Fitting an antibody to a charged and greasy face of a DUF3892 protein

How can one binder satisfy a surface that mixes charges with hydrocarbon? The target is a DUF3892 domain-containing protein from Chloroflexota, possibly a single domain of it. Its strands and loops set arginines and acidic residues beside nonpolar side chains, and burying a charge without a partner is costly. All structures and outcomes here come from computation, and none has been measured.

Target: MGTKKLDGLVEAVRYGPDGDIVAVRMYERRGPTYSDSKIISREELVKRLKKGQTIVAGERKMYLASTFQVRFPIRLAGEKGREKLVTTQETPPPHDQLDGVPVF

Starting antibody Fv: VH: EVQLQQSGPELEKPGASVKISCKASGYTFTEYAMNWVKQSNGKSLEWIGNILPVFDLTSYNQKFKGRATLTVDKSSSTAYMQLKSLTSEDSAVYYCARKAYGYSALDYWGQGTTLTVSS VL: DIQMTQSPASLSASVGETVTITCRASKNILNTLAWYQQKQGKSPQLLVYNANNLEEGVPSRFSGSGSGTQFSLKINSLQPEDFGSYYCQHVFKNRTTFGGGTKLEIK

Folding the sequences together gives this model.
């Protein structure tokens, strides 16, 4: 949990008609700073997580540059090739489920 | 300043179709979902659906699926709701409303468009 | 499917009184509830998001509370401009559900 810098912070999520995520809105690390938020597809988010990036859910603190409140990690759960995006669930749900993350 | 400007009142006959517009200004149109809400008899609010313009991704209330069609014109920052096979029960005020960026609420609303369906 | 049951359907109160409107969800919705005010002839306006956060510009006499299945909107020291209708609202995976509304009449 330690001292590793975050690679990304997801502030909001968009679900598709089937209940899986289609996109997230997140900030990305760029060296010592973070980008403005942008929309990242599910496919790209999964790709980054599989590369071992540390991506969390949380929010940016207003008026404080590059300051975030981290709430919980974002993980892949379940069988390879059929992973689901989750936060704290131990058992993979039938569809992606980021409980507590705002929907955009 | 965020503004949502809707098209004017509509009068239609049963069986017809109507298309209501909602022109957005003051924010990055493609990054926020646009929602549509029906208000019947000046009281009950009923969600019709929404569209996220960056992907043209829609979600619909089951009651309106097949009758309502949500589209956008990104170049004019305008959202549209088309409702077909009109009945007198579709007479209502229709609102567009923007989904807030960082929380699950509708933070800005259009002024409403009154639809009257009568024979 | 999540049902939102709002009560009371109507309420009369005097200026200066404190009133409470409630909203019950049929399932645990954590804190994902918003409150709206609609003055007669106007569009709804957001008052509270995430159950207890006041939207910018909303007077501090308004407060939201609750989590899980039980939520309340409290209006302290009622003012004449508070007349209108109030709605709770929940969002689950893009789907939006409104409560039935509460009409508040000021005497």
């Amino acid at each position: 949990m330690g001292t590793k810098k975050l690679d990304g912070l997801v502030e909001a999520v968009r679900y598709g008609p089937d209940g899986d995520i289609v996109a997230v809105r997140m900030y990305e690390r760029r060296g010592p700073t973070y980008s403005d938020s942008k929309i990242i597809s599910r496919e790209e988010l999964v790709k980054r997580l599989k590369k071992g990036q540390t991506i969390v859910a949380g929010e940016r603190k207003m008026y404080l540059a590059s300051t975030f409140q981290v709430r919980f990690p974002i993980r892949l759960a379940g069988e390879k090739g059929r992973e689901k995006l989750v936060t704290t669930q131990e058992t993979p749900p039938p569809h992606d489920q980021l409980d507590g993350v705002p929907v955009f | 300043e965020v503004q949502l400007q809707q098209s004017g009142p509509e009068l239609e006959k049963p069986g017809a179709s109507v298309k209501i517009s909602c022109k957005a200004s003051g924010y990055t149109f493609t990054e926020y979902a646009m929602n549509w809400v029906k208000q019947s008899n000046g009281k009950s609010l009923e969600w019709i659906g929404n569209i996220l313009p960056v992907f043209d991704l829609t979600s619909y209330n089951q009651k309106f699926k097949g009758r309502a069609t949500l589209t956008v014109d990104k170049s004019s920052s305008t959202a549209y709701m088309q409702l077909k096979s009109l009945t007198s029960e579709d007479s209502a005020v229709y609102y567009c409303a923007r989904k807030a960026y960082g929380y699950s609420a509708l933070d800005y609303w259009g002024q409403g468009t009154t639809l009257t369906v009568s024979s | 499917d999540i049902q939102m049951t709002q009560s009371p359907a109507s309420l009369s109160a005097s200026v200066g009184e404190t009133v409470t409107i409630t909203c019950r969800a049929s399932k645990n919705i954590l804190n994902t509830l918003a409150w709206y005010q609609q003055k007669q002839g106007k569009s709804p306006q957001l008052l509270v998001y995430n159950a207890n956060n006041l939207e910018e510009g909303v007077p501090s006499r308004f407060s939201g509370s609750g989590s899980g299945t039980q939520f309340s909107l409290k209006i302290n020291s009622l003012q004449p401009e508070d007349f209108g209708s109030y709605y709770c609202q929940h969002v689950f995976k893009n789907r939006t559900t409104f409560g039935g509304g509460t009409k508040l009449e000021i005497k």

Numbering runs sequentially along each chain. Antibody residues are marked heavy-chain or light-chain; unmarked residues belong to the target. Each variant is built on, and compared with, the incumbent, the best design so far.

1. What does light-chain F92Y, which adds a hydroxyl to a ring in CDR-L3, do? Prediction: the variant ranks higher and becomes the incumbent. Neither ring makes lasting contact with the target, so the contacts leave this gain unexplained.

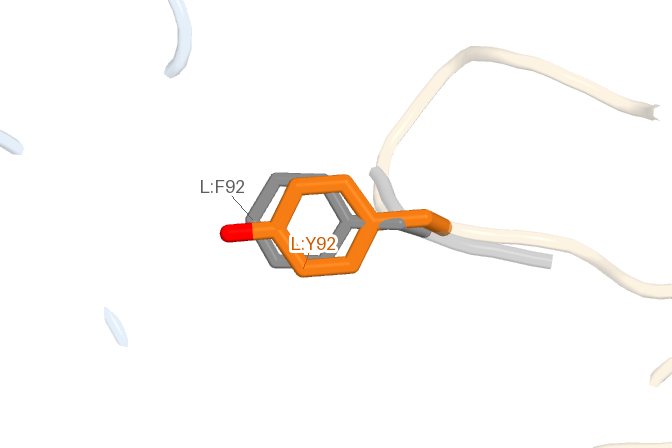
Light-chain F92Y, with no target residue close enough to draw; close-ups show old side chains gray, new ones orange and target residues blue. Each close-up shows one of several predicted models, with close polar atoms joined by dashes; the description keeps to bonds found in a majority of the models.

2. What follows from heavy-chain Y101F and S104R in CDR-H3? Prediction: the rank is about the same, and the incumbent stays. The tyrosine's hydrogen bonds to Glu11 and Ser37 go, though phenylalanine lies against Arg25 and Phe104. Arginine finds no stable partner where serine bonded to the Val103 backbone. New contacts, including a salt bridge from heavy-chain Glu31 to Arg25, may compensate.

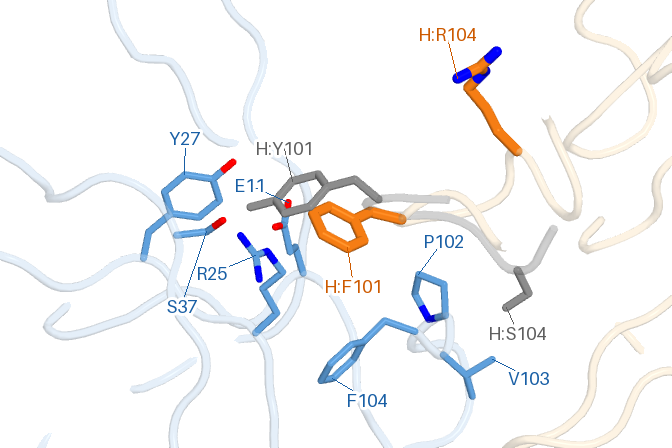
Heavy-chain Y101F and S104R, with Glu11, Arg25, Ser37, Val103 and Phe104.

3. How do heavy-chain Y32R in CDR-H1 and I51L in CDR-H2 fare? Prediction: the pair weakens binding and is dropped. The old residues only graze Arg25 and Arg14, respectively, and the variant cannot be placed reliably on the target. An arginine near Arg25 might be repelled, but either swap could be responsible.

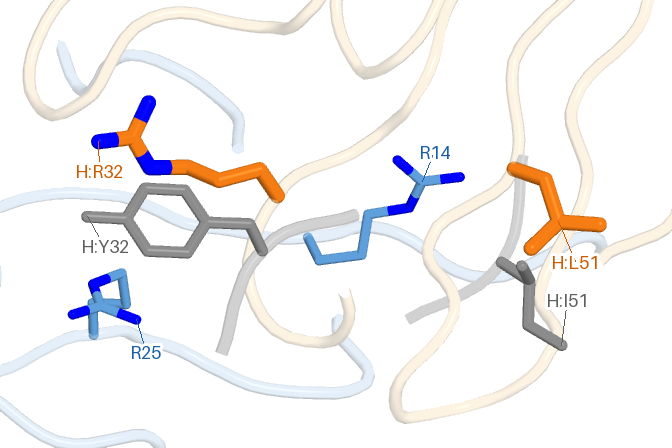
Heavy-chain Y32R and I51L, with Arg14 and Arg25.

4. What about heavy-chain Y101F alone? Prediction: the rank hardly moves, so the incumbent keeps tyrosine. The bonds to Glu11 and Ser37 again vanish, while the ring rests on Arg25 and Phe104 and heavy-chain Glu31 forms its salt bridge. The hydroxyl appears dispensable, perhaps because its partners can bond to water instead.

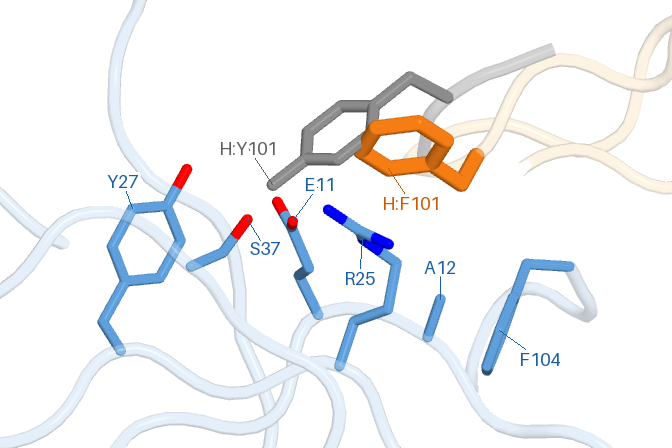
Heavy-chain Y101F, with Glu11, Arg25, Ser37 and Phe104.

5. Suppose heavy-chain K99Y puts a ring in place of a charge in CDR-H3? Prediction: binding is essentially unchanged, and the swap is not kept. Tyrosine packs against Val103 and Phe104, which lysine only brushes. However, heavy-chain Ser104 and light-chain Val91 lose their hold on Val103, so the ring may merely trade one contact for another.

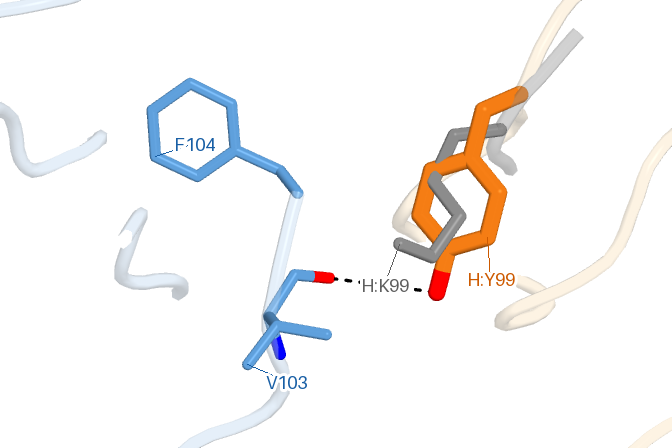
Heavy-chain K99Y, with Val103 and Phe104.

6. What happens with heavy-chain L52D in CDR-H2 and Y103L in CDR-H3? Prediction: the variant binds far worse and is discarded. The original leucine nestles against Arg14, Ile39 and Phe104, whereas the tyrosine scarcely reaches Pro102. No dependable complex emerges. Burying aspartate in that largely greasy spot is a plausible cause, although the swaps are not separated.

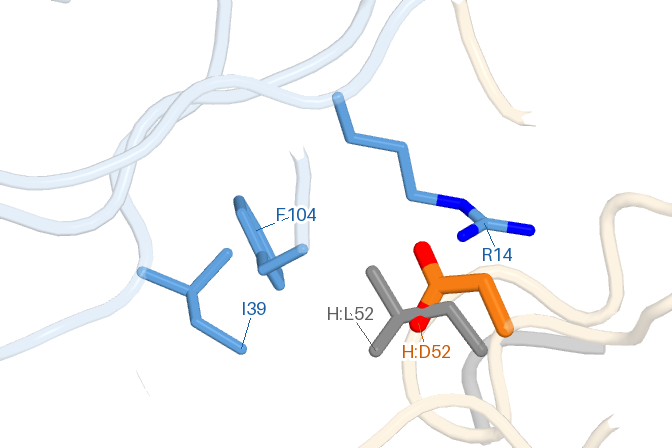
Heavy-chain L52D, with Arg14, Ile39 and Phe104.

7. And if heavy-chain Y101F is joined by light-chain K93G in CDR-L3? Prediction: the rank falls steeply, and the incumbent stands. The lysine lies along Tyr15 and hydrogen-bonds to the backbones of Gly19 and Asp96; with glycine, the antibody has no convincing placement. Since Y101F alone is neutral, losing this side chain is the likely cause.

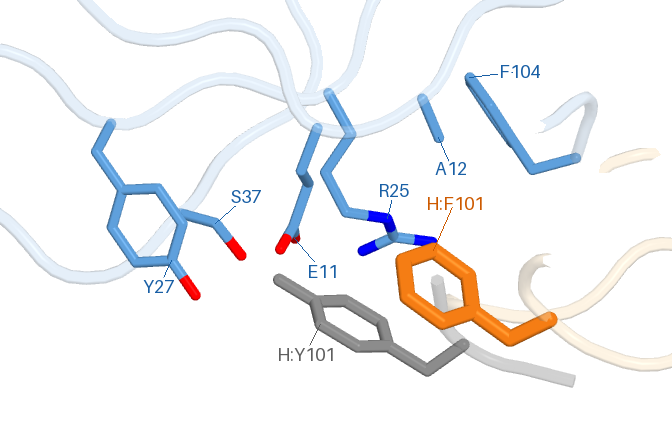
Heavy-chain Y101F, with Glu11, Arg25, Ser37 and Phe104.

8. How does heavy-chain F55L, a smaller hydrophobe in CDR-H2, compare? Prediction: it strengthens binding and is carried forward. Phenylalanine packs against Ile39, while leucine only skims Ala23, and heavy-chain Ser104 and light-chain Val91 let go of Val103. Those losses do not explain a gain; possibly the smaller side chain fits more easily beside the target's strands.

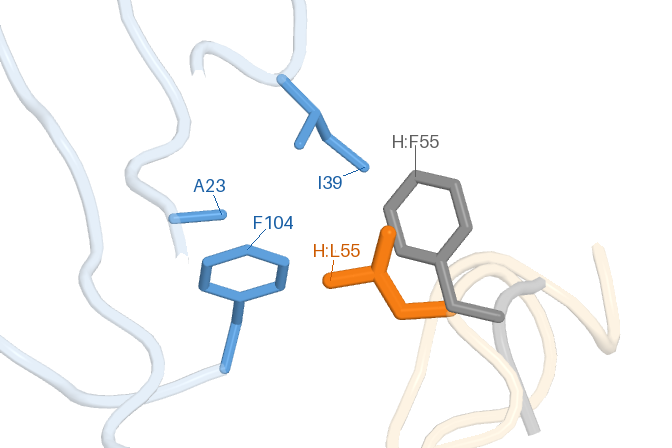
Heavy-chain F55L, superimposed, with Ala23, Ile39 and Phe104.

9. What comes of heavy-chain A33E in CDR-H1 with light-chain K93Y? Prediction: the pair ranks far lower and is set aside. The alanine lightly touches Arg14 and Phe104, and the variant's position on the target is uncertain. Glutamate may crowd that spot, and tyrosine cannot reproduce lysine's charged tip against the Gly19 and Asp96 backbones. Either could matter.

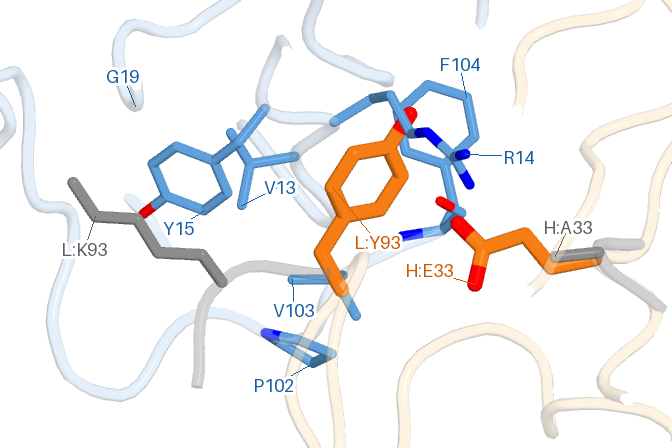
Heavy-chain A33E and light-chain K93Y, superimposed, with Arg14, Tyr15, Gly19 and Phe104.

10. What of heavy-chain G102W in CDR-H3 with light-chain K93L? Prediction: binding weakens, and neither swap is retained. Tryptophan, like glycine, makes only glancing contact with Pro102. Leucine preserves the packing on Tyr15 but cannot bond to Gly19 or Asp96. That loss may outweigh the light chain's new contacts with Arg71, Phe72 and Gly100, though tryptophan could contribute.

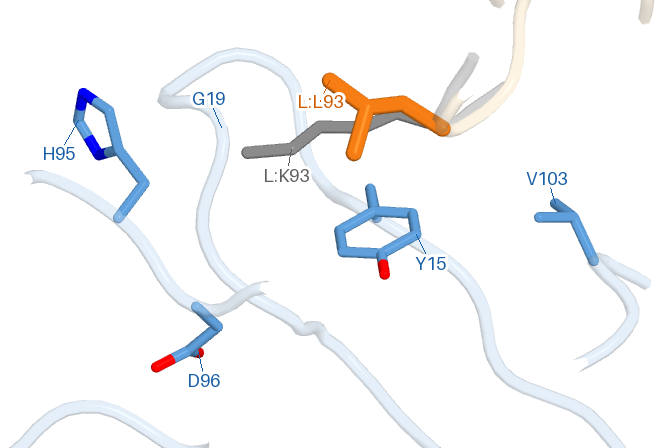
Light-chain K93L, with Tyr15, Gly19 and Asp96.

11. What is the effect of heavy-chain N50A in CDR-H2? Prediction: the variant ranks lower, so asparagine stays. Its amide hydrogen-bonds to Arg14, which alanine hardly reaches. Contacts with Val103 return elsewhere, yet apparently cannot make up for depriving the arginine of a polar partner.

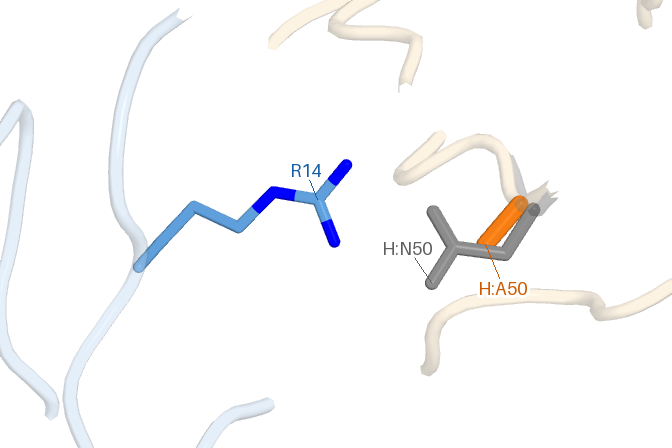
Heavy-chain N50A, with Arg14.

12. How does light-chain L30K in CDR-L1 turn out? Prediction: binding is much weaker, and the incumbent remains. Leucine packs against Asp99, so a positive charge might seem suitable, but the variant yields no trustworthy complex. The contacts offer no clear reason; this position may need leucine's branched, nonpolar shape.

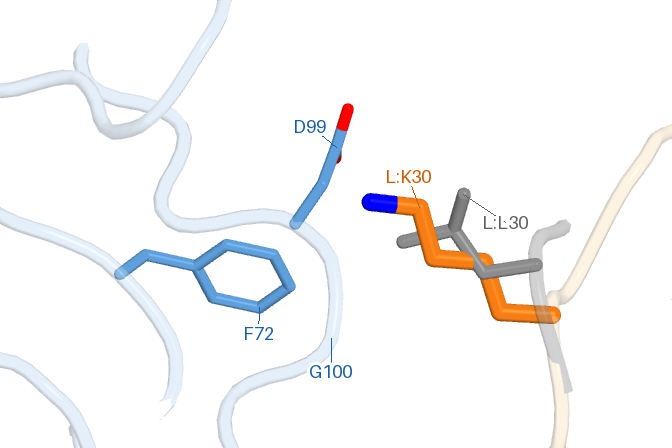
Light-chain L30K, with Phe72, Asp99 and Gly100.

13. Where do heavy-chain L52I and light-chain K93G lead? Prediction: the variant ranks far lower and is abandoned. The leucine sits against Arg14 and Phe104, the lysine grips Tyr15, Gly19 and Asp96, and without them no reliable arrangement is found. K93G also accompanies the steep fall in variant 7, so this says little about isoleucine.

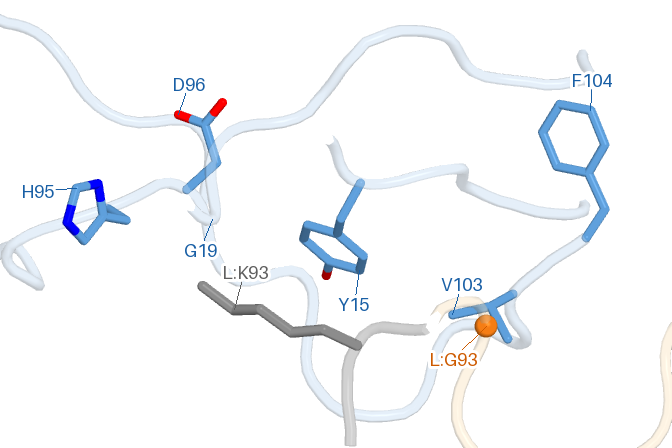
Light-chain K93G, superimposed, with Tyr15, Gly19 and Asp96.

14. What do heavy-chain K99L and S104G do together? Prediction: the design binds worse, leaving the incumbent in place. Leucine extends lysine's packing from Val103 to Phe104, while glycine gives up serine's faint touch on Val103. Heavy-chain Tyr101 loses its bonds to Glu11 and Ser37, but variant 4 tolerates that. Glycine may loosen the loop, though neither swap is isolated.

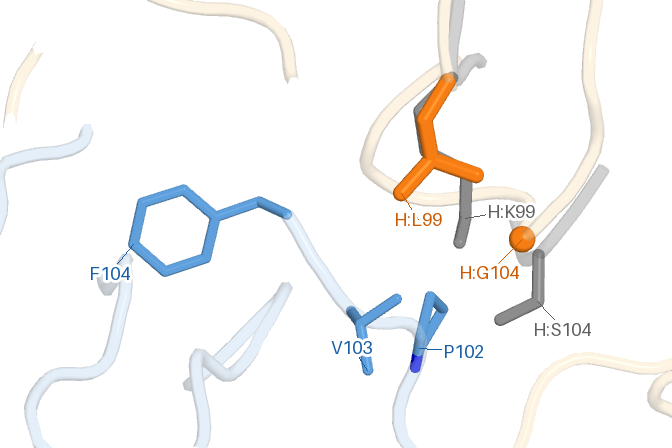
Heavy-chain K99L and S104G, with Pro102, Val103 and Phe104.

15. What about heavy-chain A33S with heavy-chain L57D in CDR-H2? Prediction: the pair binds better and gives a new incumbent. Serine, like alanine, just brushes Arg14 and Phe104. Aspartate keeps leucine's backbone hydrogen bond to Arg14 and exchanges packing on Arg14 and Val22 for a salt bridge to that arginine. Charge pairing is an attractive explanation, but serine may share the credit.

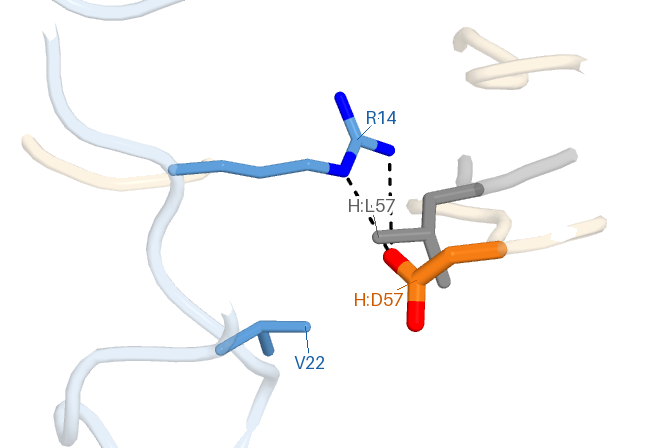
Heavy-chain L57D, with Arg14 and Val22.

16. How does heavy-chain Y101F behave alongside light-chain K93L? Prediction: the rank drops, and both swaps are dropped. Phenylalanine stays against Arg25, and leucine against Tyr15, but lysine's hydrogen bonds to Gly19, Asp96 and, in this incumbent, Gln97 disappear. Given the earlier neutrality of Y101F, the lysine's tip again seems important.

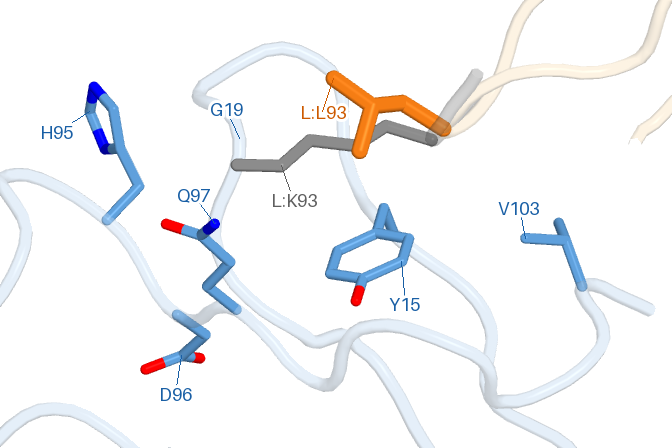
Light-chain K93L, with Tyr15, Gly19, Asp96 and Gln97.

17. What results from heavy-chain V54A in CDR-H2 and G102E in CDR-H3? Prediction: the variant ranks higher, and both swaps are kept. Before and after, these positions only graze Ile39 and Pro102, respectively. Heavy-chain Glu31 now forms a salt bridge with Arg25, and heavy-chain Tyr101 gains Phe104 while losing its bonds to Glu11 and Ser37. Similar shifts occur in neutral variants, so the cause remains unclear.

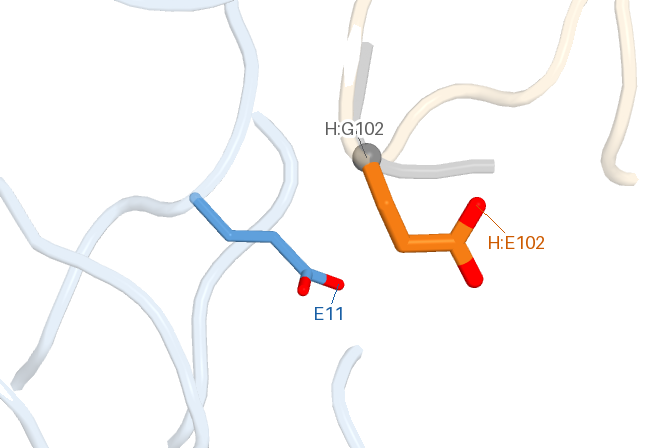
Heavy-chain G102E, with Glu11.

The best design overall carries heavy-chain A33S, V54A, F55L, L57D and G102E with light-chain F92Y. It ranks far higher than the start, and its interface is modelled with confidence.

Final design: VH: EVQLQQSGPELEKPGASVKISCKASGYTFTEYSMNWVKQSNGKSLEWIGNILPALDDTSYNQKFKGRATLTVDKSSSTAYMQLKSLTSEDSAVYYCARKAYEYSALDYWGQGTTLTVSS VL: DIQMTQSPASLSASVGETVTITCRASKNILNTLAWYQQKQGKSPQLLVYNANNLEEGVPSRFSGSGSGTQFSLKINSLQPEDFGSYYCQHVYKNRTTFGGGTKLEIK

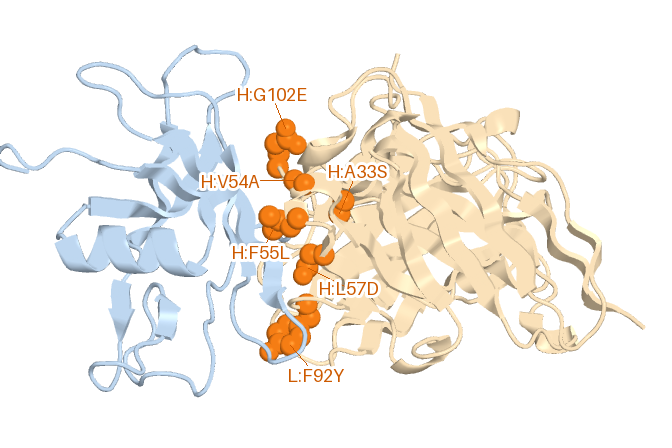
The final complex, with the target pale blue, the binder pale orange and side chains that differ from the start as orange spheres.

What, then, does this target want? The predictions favor polar and acidic partners for its arginines: heavy-chain Asn50 and Asp57 at Arg14, and heavy-chain Glu31 at Arg25. An aromatic ring at heavy-chain position 101 lies against Arg25 and Phe104, with the hydroxyl optional. Heavy-chain Leu52 covers Arg14 and Phe104, and at heavy-chain position 55, beside Ile39 in the final model, leucine is preferred to phenylalanine.

The predictions also favor light-chain Lys93, whose stem meets Tyr15 and whose tip suits the Gly19 and Asp96 backbones. Every variant replacing it ranks lower, although each carries another swap. Light-chain Tyr92 helps for reasons unknown. The models argue against alanine at heavy-chain position 50, lysine at light-chain position 30 and, less certainly, aspartate at heavy-chain position 52. Extra packing on Val103 and Phe104 from heavy-chain position 99 brings no predicted gain.